A nanobody against a bacterial DUF2479 domain

The nanobody covered a patch of beta strands and adjoining loops on a bacterial DUF2479 domain-containing protein, a surface where aliphatic side chains lay among polar groups and exposed backbone. All structures and binding effects described here were computed, and only experiments could confirm them.

Target sequence: MVDRIKLVQNDTGPQIRVVLSDQVTGNPIDLTGATVTLNFREVDGTTALFSRLAFINPEYAPSGIAYIEWEPGDLDVPAGDYEGEIEVVNATGARETIYEKLRFRVREEIA

Starting nanobody: QVQLQESGGGLVQAGGSLRLSCAASGSSISNYLAGWYRQAPGKQREFVAISLGSQTQYAGSVKGRFTISRDNAKNTVYLQMNSLEPEDTAVYYCNVQDGKNSYWGQGTQVTVSA

Predicted structure:
Amino acid sequence: MVDRIKLVQNDTGPQIRVVLSDQVTGNPIDLTGATVTLNFREVDGTTALFSRLAFINPEYAPSGIAYIEWEPGDLDVPAGDYEGEIEVVNATGARETIYEKLRFRVREEIA
Amino acid sequence: QVQLQESGGGLVQAGGSLRLSCAASGSSISNYLAGWYRQAPGKQREFVAISLGSQTQYAGSVKGRFTISRDNAKNTVYLQMNSLEPEDTAVYYCNVQDGKNSYWGQGTQVTVSA
């Protein structure tokens, strides 16, 4: 069961911690020298509303750990359900496919 | 389809500076992941710098010396390289990722003499 990460319109929090693993082996993906991008979109959409580079602490990169922080304006979207697709480009520039998606629920601000 | 052309490479003495340019054609790259990789003789290609919107990331070996930037009106990505060292000698490649495809330039040679 996958719970939705709860977000509020126009917020810049929370920071999202992700741990990326190879779905076949279960081993962490070594993120040393890699770039990790979150593509934020409507559920079953084909076009990202925005994309964000994840922060990677080099000490934890071999453990597949990355952090996503929102910029002002990112969550200026209608209330509803969204998903985040993770893309990894390794240290040599080759794209590695990430099968897993993050799921989000954005709600309106309550005055 | 995106086509990329690097320029600005050359020979420079240690401590010098160069500015690389990557001009894109075919489609706008303003919303795409764009960056620089380099390959020294006998080594694997390695990450140098990446840009997405206002965000940037750098390899530890170049942080503080290199700066990636964009000019979206010219559909161009830059790499300002300062305090160059002989170990920065490599062919530098521009790369753009549009979520489905990966595009590479042909590379520009940077040679840093002692």

Residues are numbered sequentially along each chain, without an antibody numbering scheme. In the starting model, CDR2 lay against target S51 to A54, the framework met target T35 and the A91 to G93 loop, and CDR3 reached target V89 and R95. Each variant was made from the current lead, initially this starting design, and compared with it.

1. The first mutation was L to F at position 52 in CDR2, where the leucine had rested against target S51, R52 and L53. The result was a large predicted loss. The variant had no dependable binding pose, so its new contacts could not be read. A rigid aromatic ring may have fitted poorly where leucine lay along the strand.

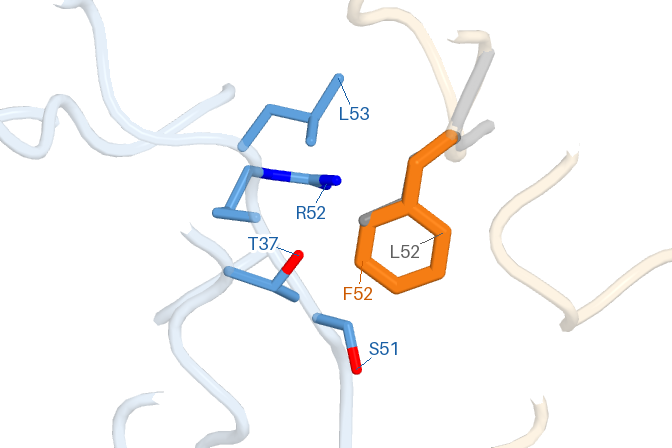
L to F at position 52, overlaid on the earlier pose, with the old side chain gray, the new one orange and target T37, S51, R52 and L53 blue. Here and below, any dashes link polar atoms that lie close in one sampled model; some don't hold up in repeat predictions, and the text doesn't count them.

2. In CDR3, S to N at position 102 replaced a serine that only grazed target G93. This was computed to be strongly unfavorable, and the complex could no longer be placed reliably. So slight a contact did not explain so large an effect, although the serine may have mattered to the shape of CDR3.

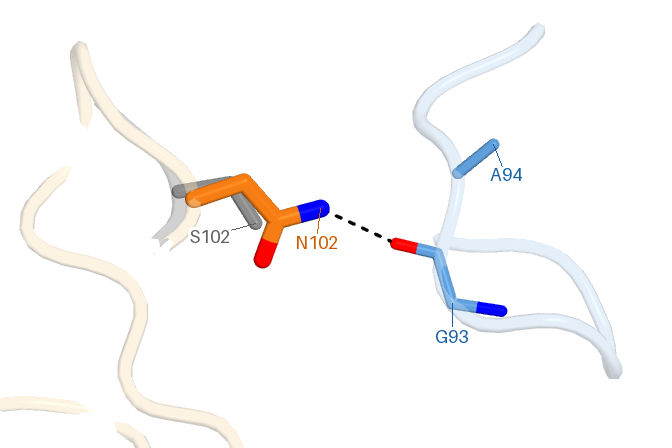
S to N at position 102, beside target G93 and A94.

3. This variant combined L to I at position 52 with Q to M at position 97. The leucine had covered target S51 to L53, while the CDR3 glutamine had touched target V89 and hydrogen-bonded to the backbone of G93. Together they were predicted to destabilize the complex severely. No credible pose emerged, and the damage could not be assigned to either mutation.

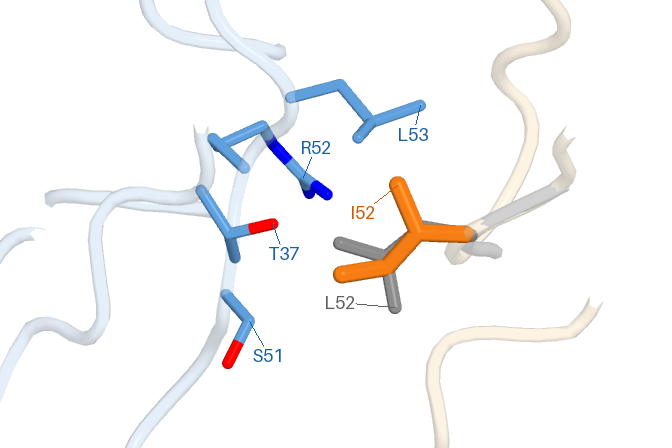
L to I at position 52, overlaid on the earlier pose near target T37, S51, R52 and L53.

4. Q to H at position 55 altered a CDR2 residue that lay on target R52 and L53 and hydrogen-bonded to the L53 backbone. Affinity was expected to fall sharply, and the binding mode became uncertain. Histidine can form hydrogen bonds, but its shorter, stiffer side chain may have been unable to reach the same backbone group.

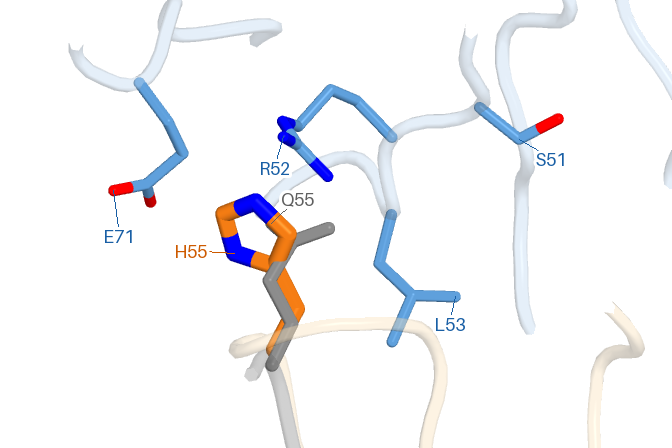
Q to H at position 55, superposed on the earlier pose with target S51, R52, L53 and E71.

5. Next came L to A at position 52 and S to V at position 102, replacing the leucine on target S51 to L53 and the serine at the edge of target G93. The pair gave a large predicted loss, with no settled pose. Alanine would have removed most of the leucine's packing surface, but both positions had already proved sensitive, so either could have been responsible.

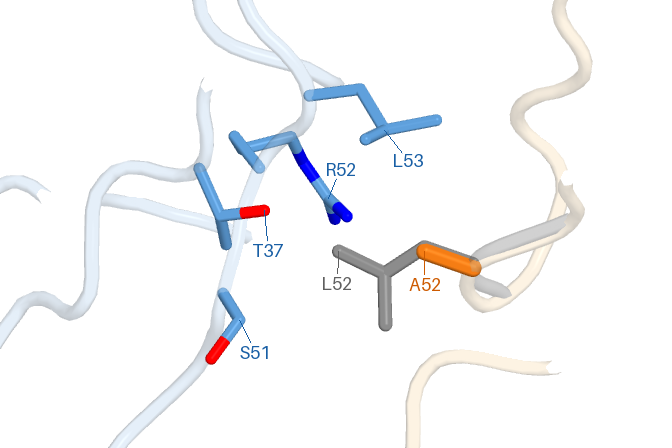
L to A at position 52, overlaid on the earlier pose beside target T37 and S51 to L53.

6. With Q to V at position 55, a small hydrophobic residue replaced the glutamine that had packed along target R52 and L53 and bonded to the backbone there. The change was computed to be highly unfavorable and left the docking unresolved. Valine has no side-chain hydrogen-bonding group and, like histidine, lacks glutamine's reach, which suggested that a long polar side chain suited this site.

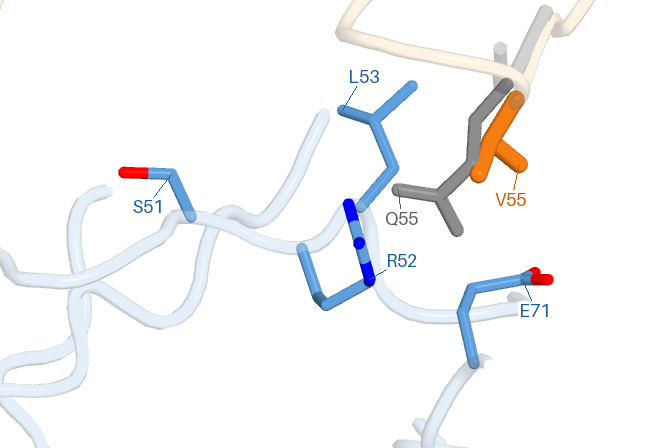
V in place of Q at position 55, laid onto the earlier pose near target S51 to L53 and E71.

7. I to L at position 50 exchanged the CDR2 isoleucine resting on target T35 for its isomer. This was expected to reduce affinity greatly, and no trustworthy pose was found. Since size and hydrophobicity were essentially unchanged, shape was the likely cause: isoleucine's beta branch may have fitted T35 better or supported the binder's own strand.

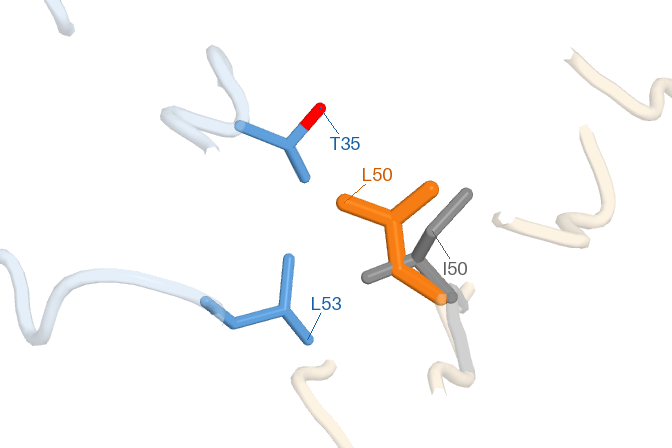
I to L at position 50, overlaid on the earlier pose with target T35 and L53.

8. Two CDR2 mutations came together, L to T at position 52 and Q to V at position 57. The leucine had lain on target S51 to L53, and the glutamine had touched target L53 and hydrogen-bonded to the backbone of A54. A large predicted loss followed, without a well-defined complex. Less packing and the removal of a hydrogen-bonding amide were both plausible causes.

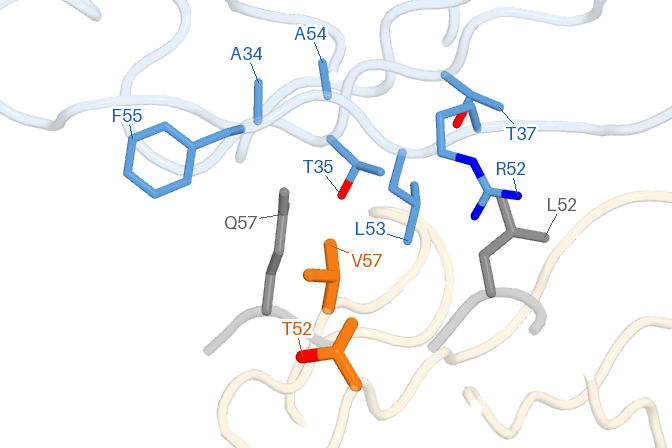
L to T at position 52 and Q to V at position 57, with target residues including A34, T35 and R52 to F55.

9. G to Y at position 99 added an aromatic ring to a CDR3 residue whose backbone had hydrogen-bonded to target R95. Predicted binding was essentially unchanged, and the starting design remained the current lead. The tyrosine merely brushed target E87 and R95, while the backbones of binder D98 and N101 picked up bonds to R95. Binder F47 gained contact with target G33, and binder Q97 lost contact with target V89. The loop apparently accommodated the ring by trading contacts.

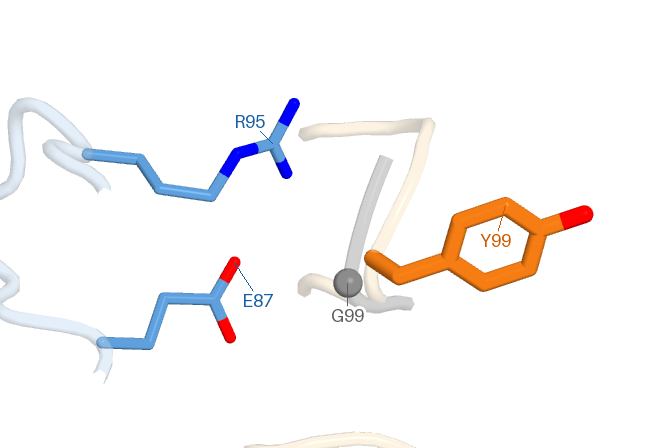
G to Y at position 99, next to target E87 and R95.

10. In CDR1, L to Q at position 33 put a neutral amide in place of a leucine that had leaned on target L53. The mutation was predicted to destabilize the complex markedly, and the pose could not be established. Glutamine may have given up the hydrophobic contact without finding a polar interaction good enough to repay it.

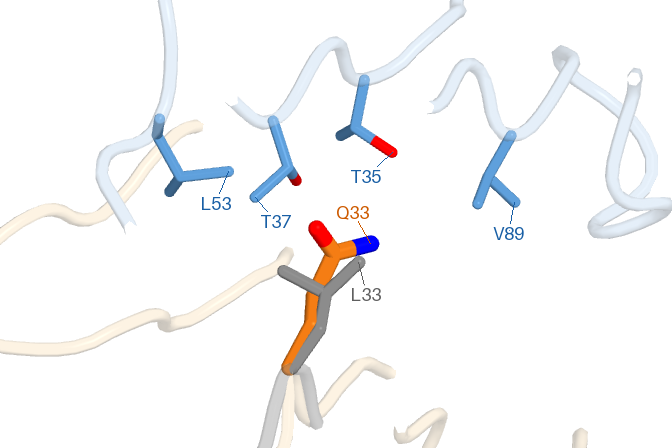
L to Q at position 33, superposed on the earlier pose among target T35, T37, L53 and V89.

11. L to R at position 52 was paired with Q to I at position 57. The old side chains had shared target L53, with the leucine also covering S51 and R52 and the glutamine bonding to the A54 backbone. The combination was computed to be very unfavorable and yielded no reliable pose. A positive charge near target R52 might have been repelled, though the loss of the glutamine's amide could also have contributed.

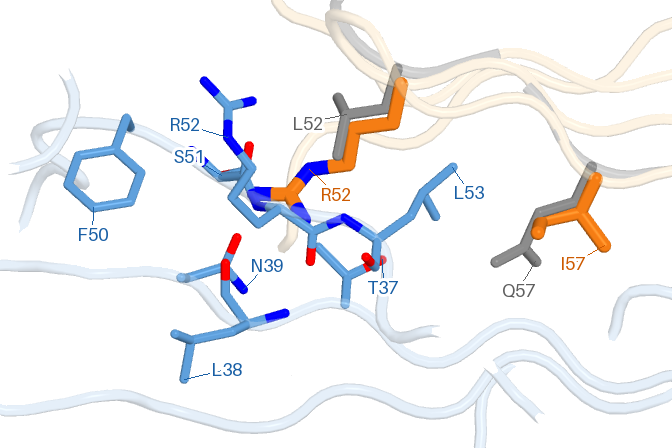
L to R at position 52 and Q to I at position 57, overlaid on the earlier pose with target residues including T37 and F50 to L53.

12. This variant carried L to I at position 52 and Q to D at position 55. Both original residues had packed on target R52 and L53, and the glutamine had bonded to the L53 backbone. The predicted loss was large, and the binding geometry was indeterminate. Any attraction between aspartate and target R52 apparently did not make up for its shorter reach, the altered branching at 52, or both.

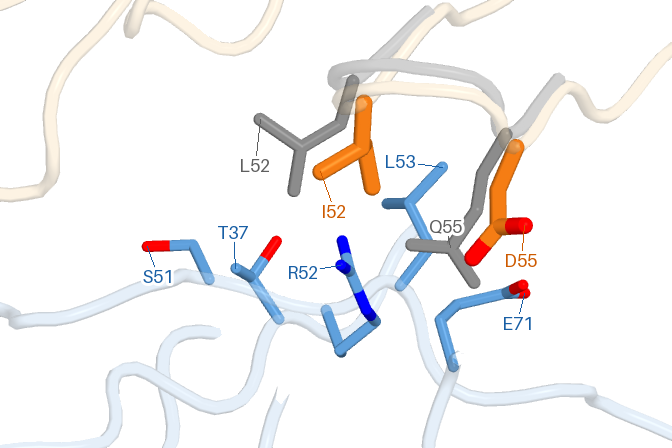
L to I at position 52 and Q to D at position 55, laid onto the earlier pose near target S51 to L53 and E71.

13. In CDR3, Q to M at position 97 was combined with G to N at position 99. The glutamine had contacted target V89 and the G93 backbone, and the glycine's backbone had bonded to target R95. A large predicted gain made this the current lead, and both mutations were carried forward. M97 kept the V89 contact without the G93 hydrogen bond, and N99 retained the backbone bond to R95. Binder D98 gained a backbone bond to R95 as K100 lost one, and binder F47 reached target G33. Methionine may have been a better hydrophobic partner for valine, and asparagine may have restrained the loop, but neither was tested alone. The result also suggested that the isoleucine at 52 had been the liability in variant 3.

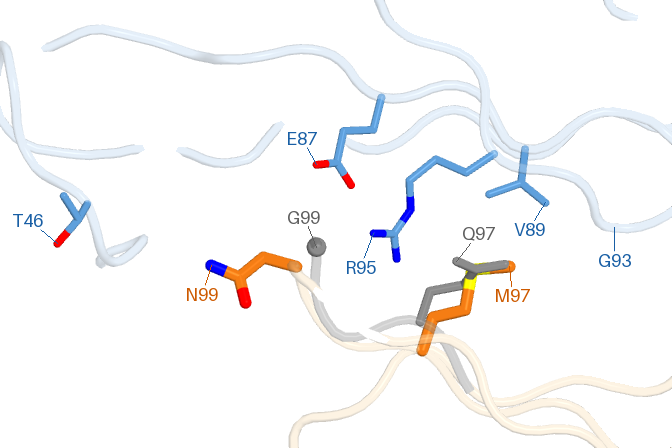
Q to M at position 97 and G to N at position 99, with target T46, E87, V89, G93 and R95.

14. L to K at position 33 replaced the CDR1 leucine, which in the current lead rested on target T35. This was expected to enhance affinity, and the variant became the current lead. K33 hydrogen-bonded to target T37 and formed a salt bridge with target E87. Binder F47 picked up target T35, while binder Q57 left target L53 and moved its hydrogen bond from the A54 backbone to that of target A34. Lysine's length and positive charge probably supplied what glutamine could not, although the two were tried with different CDR3 sequences.

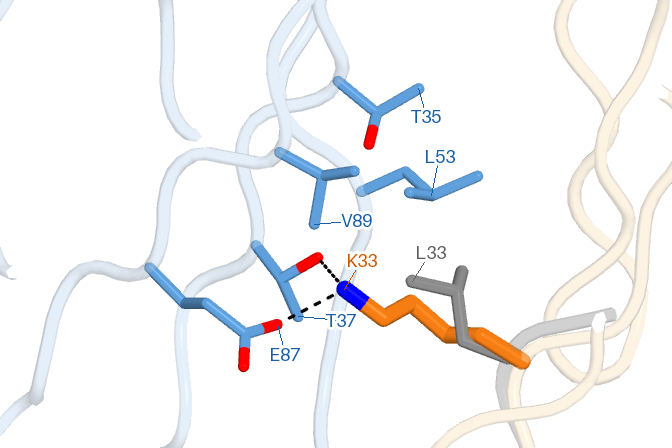
L to K at position 33, among target T35, T37, L53, E87 and V89.

15. Y to D at position 32 and A to V at position 34 changed two CDR1 residues that had no persistent contact with the target. The pair was computed to be neutral and was not kept. Neither new side chain engaged the target, which probably explained the tolerance. Binder Q57 returned from target A34 to L53 and A54, with no evident benefit.

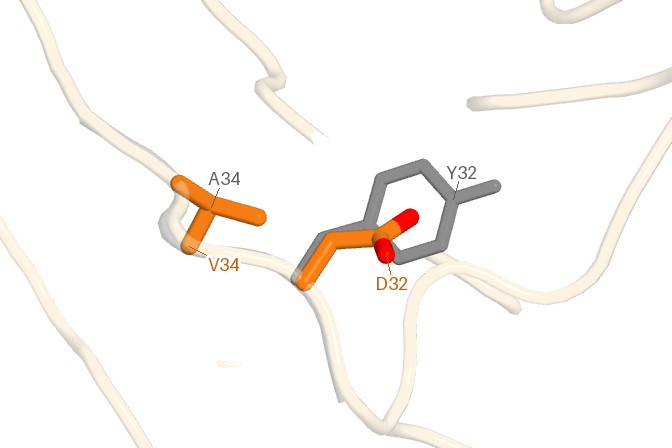
Y to D at position 32 and A to V at position 34, with no target residue near enough to draw.

16. A to V at position 34 was then tried alone, replacing the binder alanine that lay clear of the target. Predicted affinity stayed about the same, as did the current lead. The valine made no lasting contact either. Together with the previous variant, this implied that the aspartate at 32 had also mattered little.

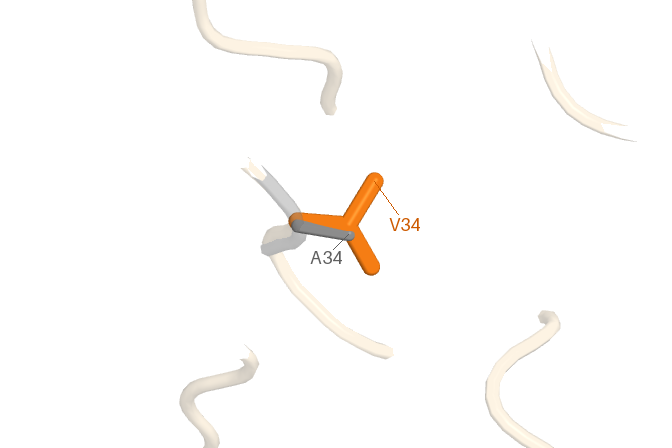
A to V at position 34, with no target residue close enough to show.

17. I to L at position 50 was joined by Q to F at position 55. The isoleucine had sat on target T35, and the glutamine had lain along target R52 and L53, bonding to the latter's backbone. The pair was predicted to destabilize the complex heavily, leaving no convincing pose. Leucine at 50 had already fared badly alone, and phenylalanine could not supply glutamine's hydrogen bond, so both may have contributed.

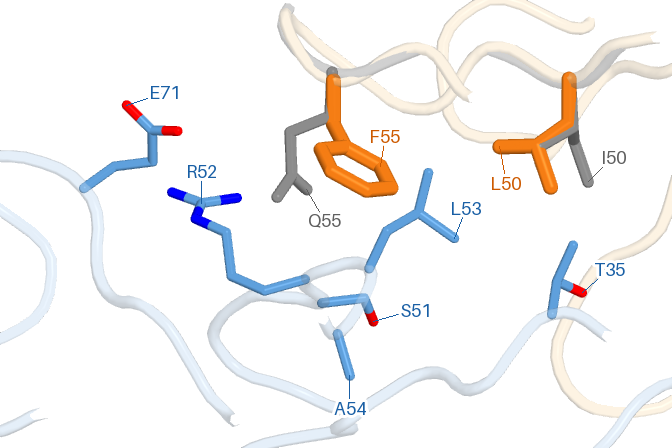
I to L at position 50 and Q to F at position 55, overlaid on the earlier pose with target T35, S51 to A54 and E71.

18. S to D at position 54 came with D to S at position 98. The CDR2 serine had no stable target contact, and the CDR3 aspartate had bonded to target R95 through its backbone. There was no appreciable predicted gain or loss, and neither mutation was retained. D54 only skimmed target R52, while S98 preserved the R95 bond, as befitted a backbone interaction. Binder Q55 added a bond to the target S51 backbone, binder L52 lost contact with target R52, and binder Q57 shifted from target A34 back to L53 and A54. These exchanges apparently balanced out.

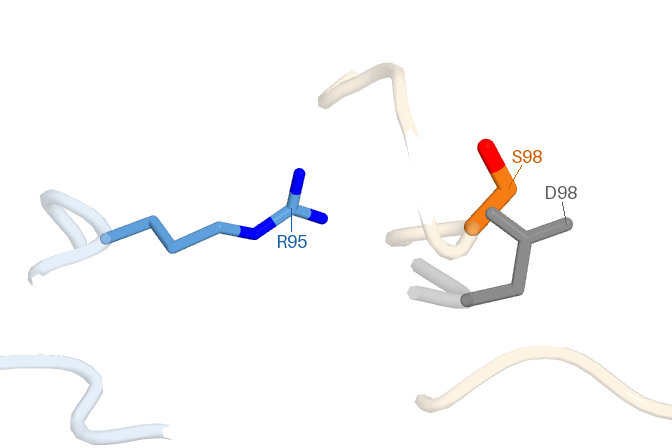
D to S at position 98, beside target R95.

The best design overall was variant 14, carrying L to K at position 33, Q to M at position 97 and G to N at position 99. It showed a large predicted gain over the start, though its modelled interface was only moderately certain.

Final nanobody: QVQLQESGGGLVQAGGSLRLSCAASGSSISNYKAGWYRQAPGKQREFVAISLGSQTQYAGSVKGRFTISRDNAKNTVYLQMNSLEPEDTAVYYCNVMDNKNSYWGQGTQVTVSA

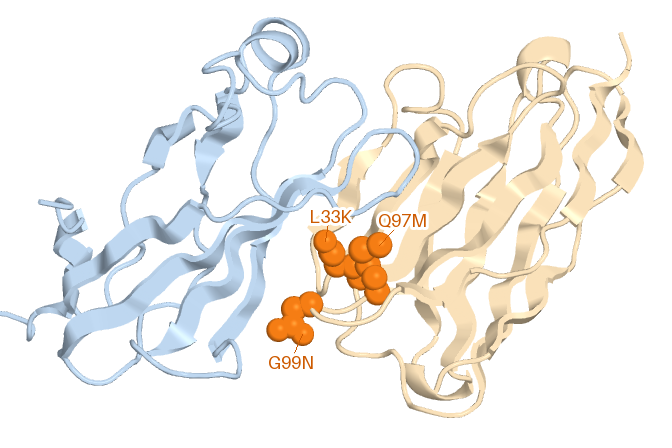
The final complex, with the target pale blue, the binder pale orange and side chains that differ from the start as orange spheres.

For this target, the predictions favored a long, positively charged side chain at binder position 33, reaching target T37 and E87. In CDR3 they favored methionine at 97 against target V89, together with asparagine at 99, and a backbone able to hydrogen-bond to target R95. In CDR2 they favored keeping isoleucine at 50 on target T35, leucine at 52 along target S51 to L53, and glutamine at 55 for the L53 backbone. Binder Q57 also bonded to target backbone, but it was never changed alone. The framework residues Y37, R45, F47 and W104 held the target's A91 to G93 loop in the models and were not varied.

The predictions argued against changing shape or reach at binder positions 50, 52 and 55, even conservatively, and against glutamine at 33 or replacing the serine at 102. The changes tried at binder positions 32, 34, 54 and 98 were tolerated but brought no predicted benefit.